# Reshaping an antibody interface around a helical glutamate

A glutamate on a helix is the landmark of this site, where the antibody's heavy and light chains converge. It belongs to a formylmethanofuran dehydrogenase subunit E domain-containing protein from a Candidatus Bathyarchaeota archaeon.

Target sequence: MQKQVEPLKTIIEAAAKIHGHLGPFLVLGVKMGEAALKKLGGLQKGSLRVKLKVPLQTPYSCLIDGVQTATQCTVGNRKLELENSDENFIAGYFKNEDSDDVLVIRVKPHIIEALMTEMAPPNYPEEAMEALAWKTAEKTEEELFSFR

Starting antibody Fv: VH: QVQLQQSDAELVKPGASVKISCKASGYDFAASYMHWAKQKPEQGLEWIGYIFVARGTTKYNEKFKGKATLTADKSSSTAYMQLNSLTSEDSAVYFCKRGILGHWGQGTTLTVSS VL: DIQMTQSPASLSVSVGETVTITCRASENIDNDLAWYQQKQGKSPQLLVYAANKLADGVPSRFSGSGSGTQYSLKINSLQSEDFGSYYCQHYPDYPLTFGGGTRLEIK

Predicted complex (target, then binder):
Amino acid sequence: MQKQVEPLKTIIEAAAKIHGHLGPFLVLGVKMGEAALKKLGGLQKGSLRVKLKVPLQTPYSCLIDGVQTATQCTVGNRKLELENSDENFIAGYFKNEDSDDVLVIRVKPHIIEALMTEMAPPNYPEEAMEALAWKTAEKTEEELFSFR
Amino acid sequence: QVQLQQSDAELVKPGASVKISCKASGYDFAASYMHWAKQKPEQGLEWIGYIFVARGTTKYNEKFKGKATLTADKSSSTAYMQLNSLTSEDSAVYFCKRGILGHWGQGTTLTVSS
Amino acid sequence: DIQMTQSPASLSVSVGETVTITCRASENIDNDLAWYQQKQGKSPQLLVYAANKLADGVPSRFSGSGSGTQYSLKINSLQSEDFGSYYCQHYPDYPLTFGGGTRLEIK
């Protein structure tokens, strides 16, 4: 059976169940992982390896669970490594082990600034957080990421 | 209305330090990024760095590391840039700006002269 | 670092003319480019962001275009208030960098 392409909404909802809530950095992670799967093409099952450079503090680190859900590369199955980074730097390094190709996907700095500015007030409501997450989901990959 | 009011022009001697202020109003300063830029008449605009006020974290253009120090005071809604070890090359107009694409302050002219 | 090469450095033009200013990035910037207008003695004002989106209150005679590494600002039917300096700025990565500027002068 060929794998069906799942709607983005379904993947985001699965990520939120694992993560415990729905926020925009979780969505960025799902979209980053999905973009990597599309661009790398020709992936054999189990051949993908991921390194994430991400600030290891919330809300940035919520991206990790999104990437894990989208790619099924996790810290637990040892297909995903983590490296702490500056808060203005979030990037995934996606490697197909069969070809030595590495795709780098980086969240654009102005997207990070916009999201952090919106969420910075104390007691930011959960309903607003979820709305911001879905608004983030509606943006294109080219609006959110740079590819190298 | 968003307003960024910068401190008055400064005339200082080489080797001194100066602290330029940028008082914000009309938005949530505590949740925001404040960027700084330098403009010399014939050399155009250079980005200095930012401070993310909510977390007190900074990013600097490598050219300005050691020259500029960015701070903020949430209680007074004021961002600061300190410039150290001043030389004539530091004579310029300095702007604060809200975010990457946001409003600009009116500018503070710094003149470094004997 | 991404370098922005802006041309021309200056122009002398008359009211009513059409002007094009160009900006080239040293690498693909994915349309994350802004244009600013700065009148003498004033701070810069945002005209265009995302390469082709007009900021609020900017007259429709201004337009931005381009993609990849090549971008342009066009001013149709130039008005007397349009004289001043114009700068491009990229924003996909730090450090943020600006073009060298274009001074637009009355002929």

All the structures and binding effects here come from computation, and none has been measured. Binder residues carry HC or LC, for heavy or light chain, and residues without a prefix are the target's. Numbering runs sequentially along each chain and follows no antibody convention.

At the start, the glutamate, Glu113, takes hydrogen bonds from HC His35 and LC Tyr94, with HC Tyr33 and HC Ile100 against it. His110, Met116 and Ala120 continue the helical surface, while loops supply Gln57, Glu87, Asn88 and Lys108. Each mutant is made from, and compared with, the working design, meaning the best so far.

## 1. HC R55Y

HC Arg55, in CDR-H2, hydrogen-bonds to Gln57 and the backbone of Thr58. What R55Y does to predicted binding is weaken it sharply.

The tyrosine lies against Met116 and gives up those bonds, and contacts around Asn88 rearrange. Arginine's reach and hydrogen-bond donors probably serve the Gln57 loop in a way the ring cannot.

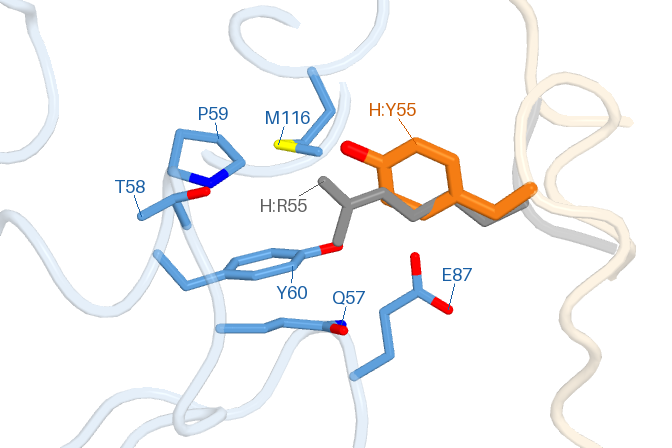
HC R55Y, with the old side chain gray, the new one orange, and target Gln57, Thr58, Pro59, Tyr60, Glu87 and Met116 blue. Only one of the repeated predictions is pictured each time, with dashes for its possible hydrogen bonds; the text follows the consensus of the predictions, so the two can differ.

## 2. HC T57S

HC Thr57, also in CDR-H2, rests against Glu87 and hydrogen-bonds to it. Relative to the working design, T57S leaves the modelled association about the same.

Serine keeps the bond but loses the packing, which suggests that the hydroxyl matters more than the methyl. The replacement is not carried forward.

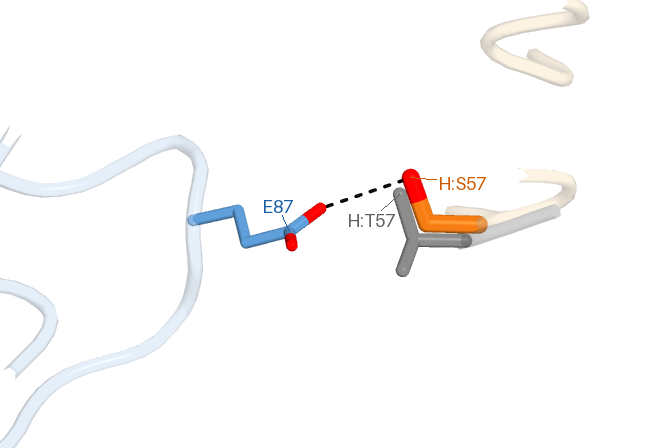
HC T57S beside target Glu87.

## 3. HC Y33L

The ring of HC Tyr33, in CDR-H1, lies across Glu113 and Met116. With Y33L in place, the binder is predicted to fall far short of the working design.

The mutant cannot be placed reliably on the target, so its contacts are unknown. A shorter, branched leucine may fail to cover the surface that a flat ring spans.

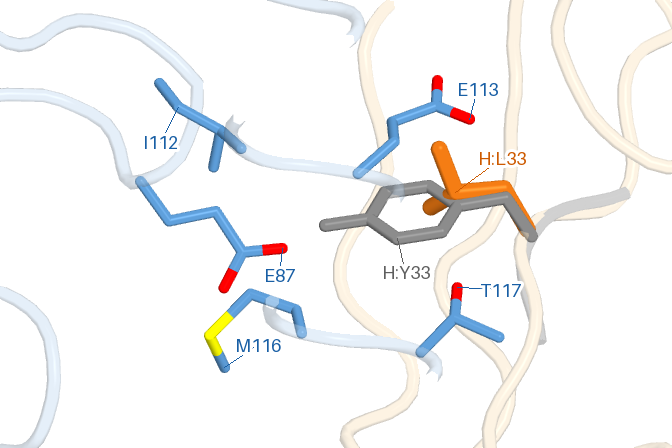
HC Y33L laid onto the earlier design's pose, with target Glu87, Ile112, Glu113, Met116 and Thr117.

## 4. HC R55Y and HC T57S

These replacements together alter the CDR-H2 residues bonded to Gln57, Thr58 and Glu87. The sequence containing both is expected to bind much more loosely.

No dependable pose emerges. The single mutants point to the loss of arginine as the likely cause, and serine offers no rescue.

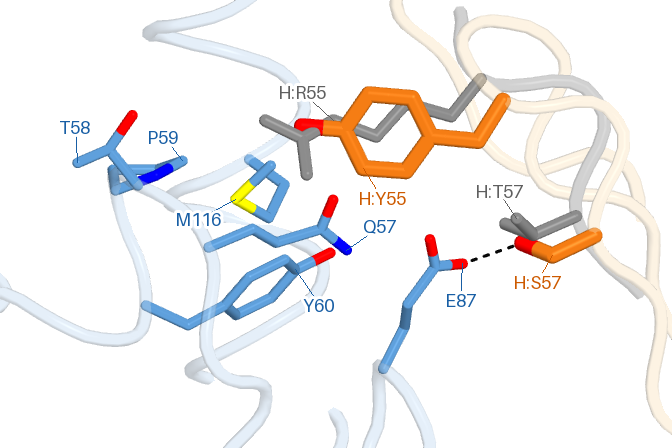
HC R55Y and HC T57S with target Gln57, Thr58, Pro59, Tyr60, Glu87 and Met116.

## 5. HC Y50L and LC D32E

HC Tyr50 in CDR-H2 hydrogen-bonds to Asn88, while LC Asp32 in CDR-L1 forms a salt bridge with Lys108. The computed effect of replacing both is a large loss of binding.

The docking is too uncertain to interpret. Leucine removes a ring and its hydroxyl, and glutamate carries the same charge farther out. Either could be responsible.

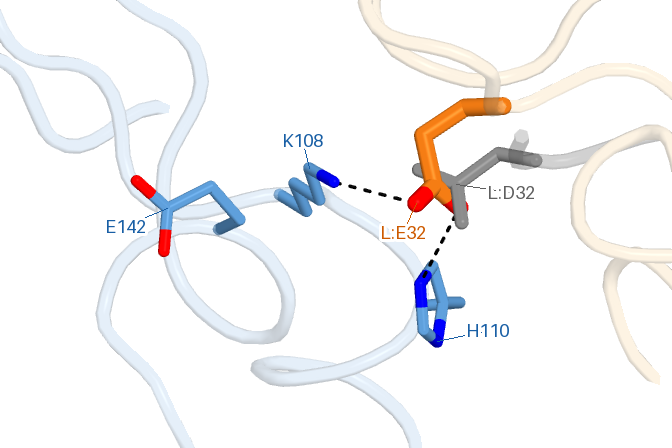
LC D32E with target Lys108, His110 and Glu142.

## 6. HC H35S

HC His35, in CDR-H1, hydrogen-bonds to the central Glu113. Compared with the working design, H35S greatly weakens the predicted association.

Serine makes no lasting contact with the target. It can donate a hydrogen bond, but is presumably too short to reach the carboxylate from here.

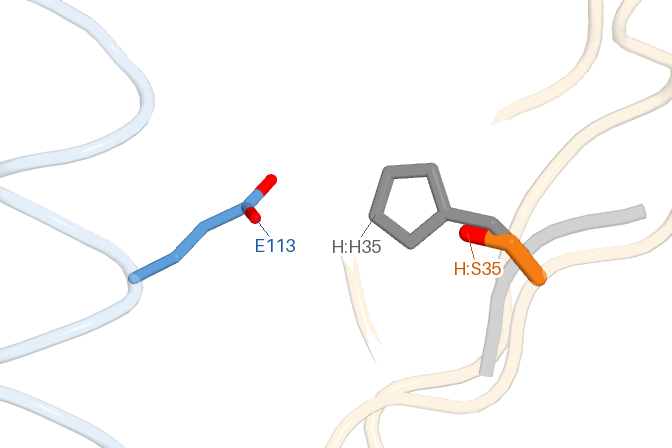
HC H35S with target Glu113.

## 7. HC T57D

Aspartate now replaces the threonine that bonds to Glu87. With T57D in place, the modelled binder badly underperforms the working design.

There is no trustworthy structure to inspect, but repulsion between neighbouring carboxylates is a reasonable inference. It also fits the tolerance for serine, which is neutral and can still donate to Glu87.

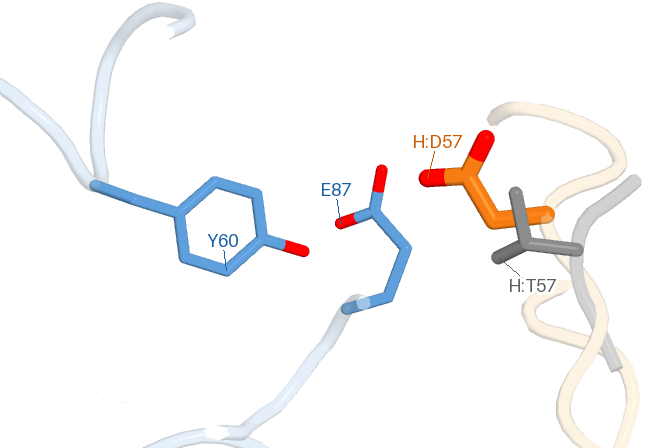
HC T57D with target Tyr60 and Glu87.

## 8. HC A54L

HC Ala54, in CDR-H2, only grazes Ala120. The sequence containing A54L is predicted to bind more loosely.

Yet leucine makes fuller contact with Ala120, and LC Asp32 gains a hydrogen bond to His110. These contacts do not explain the loss.

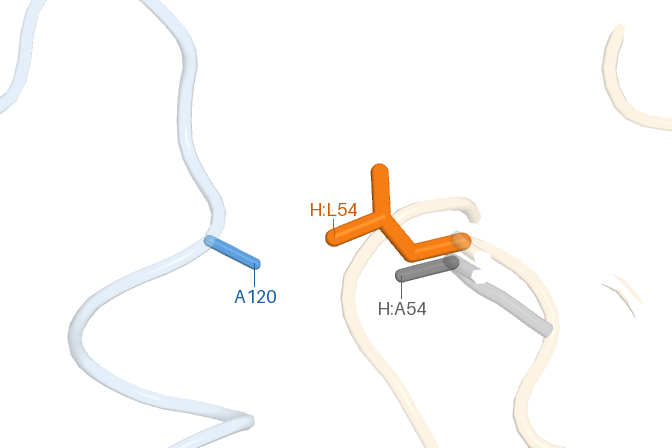
HC A54L beside target Ala120.

## 9. HC Y33H and HC F52Y

HC Tyr33 and the CDR-H2 residue HC Phe52 both lean on Met116, and the tyrosine also meets Glu113. What this pair of replacements does to computed binding is weaken it severely.

The binding geometry is left unresolved. Histidine is smaller and more polar than tyrosine and may cover the methionine poorly, but this mutant cannot separate that from the hydroxyl added at HC 52.

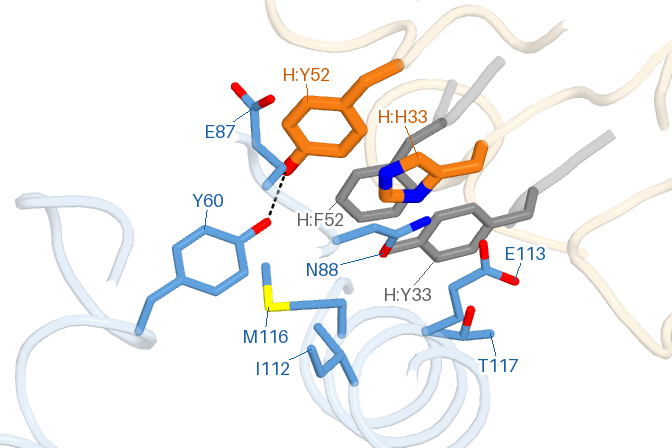
HC Y33H and HC F52Y with target Tyr60, Glu87, Asn88, Ile112, Glu113, Met116 and Thr117.

## 10. HC Y33F and HC I100P

HC Tyr33 covers Glu113 and Met116, while HC Ile100 in CDR-H3 sits against His110 and Glu113. Relative to the working design, the double replacement leaves the expected association far weaker.

Again no reliable pose is found. Phenylalanine lacks the hydroxyl, and proline both shortens the side chain and constrains the loop, so either change might disturb the fit around Glu113.

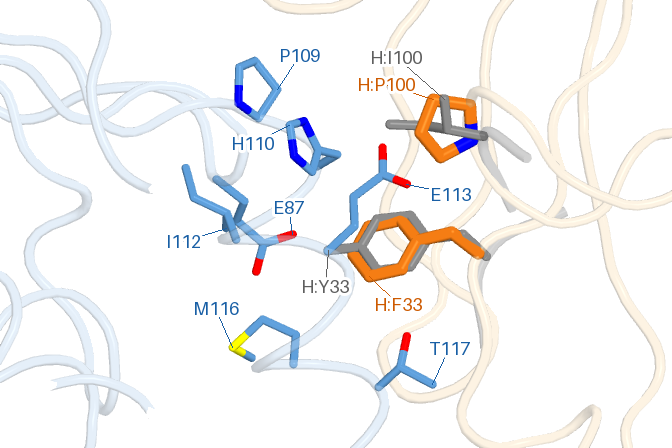
HC Y33F and HC I100P with target Glu87, Pro109, His110, Ile112, Glu113, Met116 and Thr117.

## 11. HC F52Y and HC T57S

HC Phe52 touches Met116, and HC Thr57 bonds to Glu87. With F52Y and T57S in place, the binder is predicted to roughly match the working design, and neither is kept.

The tyrosine stays against Met116 and adds a hydrogen bond to its backbone, while serine still bonds to Glu87. Elsewhere, HC Tyr33 engages Asn88 as HC Lys59 leaves it, and LC Asp30 bonds to the Phe147 backbone. The new bonds may only repay the cost of displacing water. Tolerance of F52Y here makes Y33H the likelier problem in mutant 9.

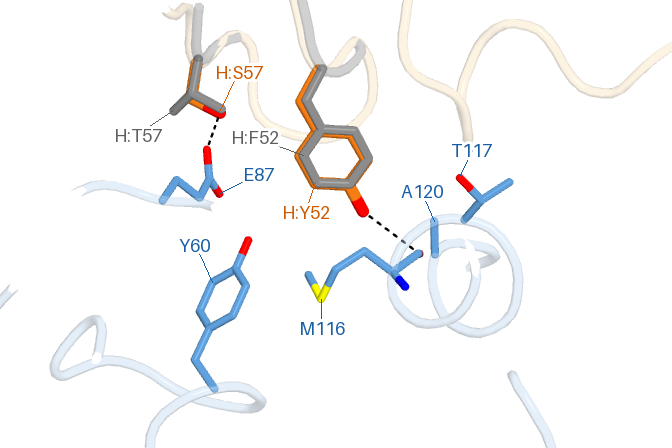
HC F52Y and HC T57S with target Tyr60, Glu87, Met116, Thr117 and Ala120.

## 12. HC A31S and LC Y91L

HC Ala31 in CDR-H1 nestles against Ala120 and Pro121, and LC Tyr91 in CDR-L3 against His110. The sequence containing both replacements is computed to bind more tightly and becomes the working design.

Both new residues touch lightly, serine at Thr117, Ala120 and Pro121, and leucine at Pro109. HC Tyr33 gains packing and a hydrogen bond at Asn88, which HC Lys59 and LC Tyr94 release. The LC Asn28 backbone bonds to Arg148, but LC Asp32 loses its salt bridge. This mixed exchange gives no clear reason for the gain, and neither replacement can take the credit alone.

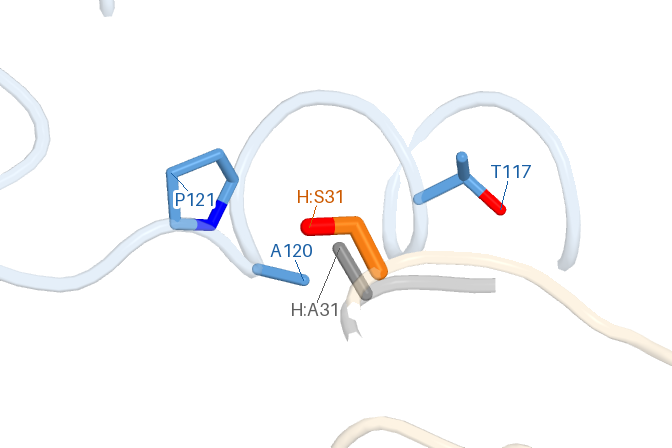
HC A31S with target Thr117, Ala120 and Pro121.

## 13. LC L96F

LC Leu96, in CDR-L3, has no persistent contact with the target. What L96F does to modelled binding is strengthen it, so the replacement is carried forward.

The ring reaches Pro109, plausibly filling space beside a nonpolar surface that suits aromatic partners. LC Tyr94 returns to Asn88 and hydrogen-bonds to it, HC Tyr50 switches its bond from Asn88 to Glu87, and the bond to Arg148 disappears. Part of the benefit may therefore be indirect.

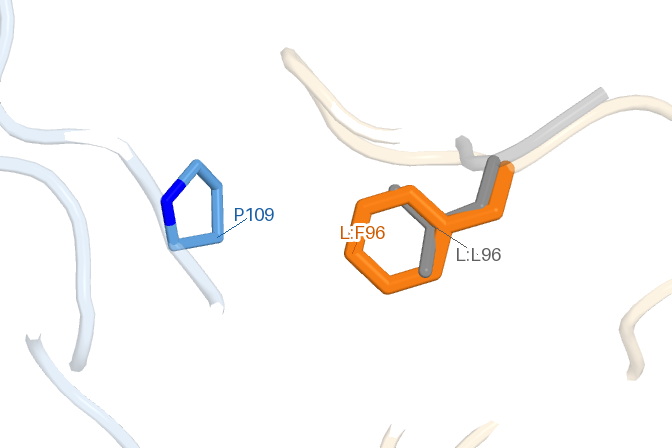
LC L96F beside target Pro109.

## 14. HC T57S and LC L91Y

HC Thr57 still bonds to Glu87, and LC Leu91, which here reverts to tyrosine, brushes Pro109. Relative to the working design, the pair leaves the predicted association essentially unaltered and is not adopted.

Serine preserves the Glu87 bond, tyrosine regains His110, and LC Asp32 recovers its salt bridge to Lys108. However, HC Ile100 and LC Phe96 both lose their packing against Pro109, so gains and losses may cancel.

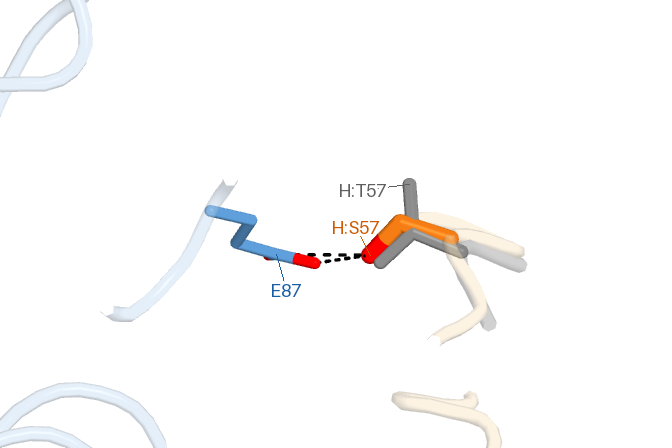
HC T57S with target Glu87.

## 15. LC L91Y and LC P92Y

These CDR-L3 neighbours make only glancing contacts, LC Leu91 with Pro109 and LC Pro92 with Arg106, Pro109 and Ser146. With tyrosine at both positions, the binder is expected to outbind the working design, and takes its place.

LC Tyr91 settles against His110 and LC Tyr92 against Ser146. The Lys108 salt bridge returns, and HC Ser31 and HC Phe52 close on Ala120. In exchange, HC Tyr50 loses its Glu87 bond, HC Tyr33 its packing with Asn88, and HC Ile100 its packing with Pro109.

Since L91Y brings no net gain in mutant 14, P92Y is the likelier contributor, perhaps by adding surface or freeing the backbone. It is not tested alone, however, and the tyrosines may act together.

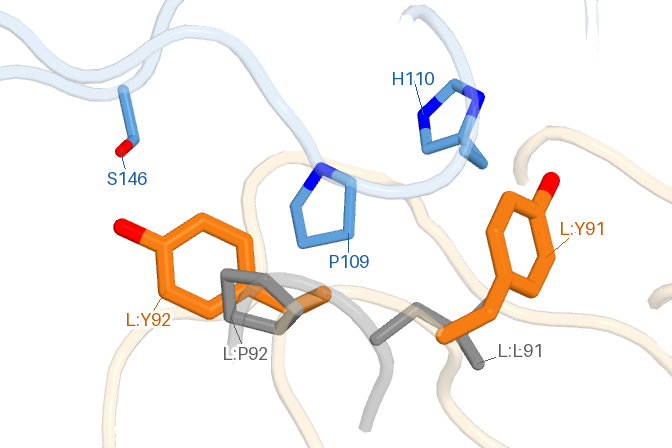
LC P92Y and LC L91Y with target Pro109, His110 and Ser146.

## 16. HC F52L and HC R55Y

HC Phe52 now spans Met116 and Ala120, while HC Arg55 holds Gln57 and the Thr58 backbone. The sequence containing F52L and R55Y is predicted to bind more loosely and is set aside.

Leucine merely skims Tyr60 and Met116. The new tyrosine again lies against Met116 without the loop's hydrogen bonds, and HC Tyr33 regains packing with Asn88. The result agrees with the earlier R55Y mutants, leaving leucine's share uncertain.

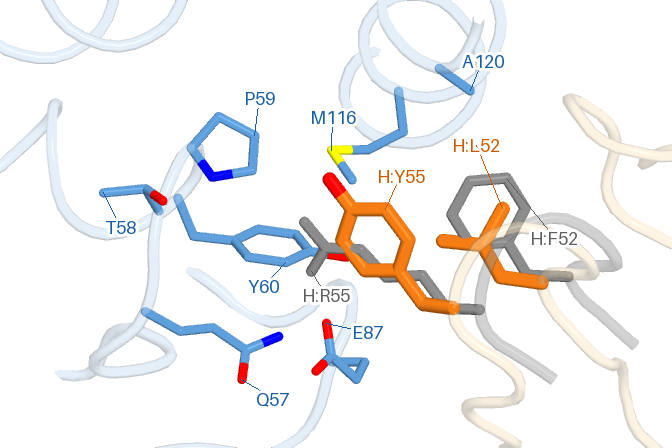
HC R55Y and HC F52L with target Gln57, Thr58, Pro59, Tyr60, Glu87, Met116 and Ala120.

## The resulting design

Mutant 15 is the best overall: VH: QVQLQQSDAELVKPGASVKISCKASGYDFASSYMHWAKQKPEQGLEWIGYIFVARGTTKYNEKFKGKATLTADKSSSTAYMQLNSLTSEDSAVYFCKRGILGHWGQGTTLTVSS VL: DIQMTQSPASLSVSVGETVTITCRASENIDNDLAWYQQKQGKSPQLLVYAANKLADGVPSRFSGSGSGTQYSLKINSLQSEDFGSYYCQHYYDYPFTFGGGTRLEIK

It differs from the start by HC A31S, LC P92Y and LC L96F, with LC Tyr91 restored. Its predicted binding is far stronger than the starting design's, and its interface is modelled with confidence. That interface includes a salt bridge from LC Lys53 in CDR-L2 to Glu143, but shows no firm contact for HC Tyr50 or LC Phe96.

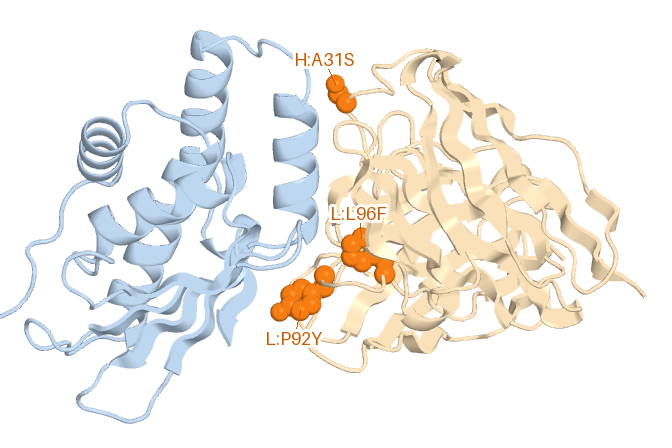
The whole final complex, with the target pale blue, the binder pale orange, and side chains that differ from the start as orange spheres.

## What this target wants from a binder

The predictions favor keeping Glu113 surrounded, with hydrogen bonds from HC His35 and LC Tyr94 and packing from HC Tyr33 and HC Ile100. They also favor an aromatic ring at HC 52 against Met116, arginine at HC 55 for the Gln57 loop, and a small hydroxyl side chain at HC 57 for Glu87. LC Asp32 and LC Asp93 complement Lys108 and Arg106, although neither is tested alone.

Every predicted gain involves CDR-L3. The favored combination there is aromatic, with LC Tyr91 at His110, LC Tyr92 at Ser146 and LC Phe96 near Pro109, accompanied by a small residue at HC 31 beside Ala120 and Pro121.

The predictions argue against leucine at HC 33 or HC 54, serine at HC 35, tyrosine at HC 55, and aspartate at HC 57 facing Glu87. Histidine or phenylalanine at HC 33, leucine at HC 50 or HC 52, proline at HC 100 and glutamate at LC 32 are also suspect, though each appears only in a double mutant.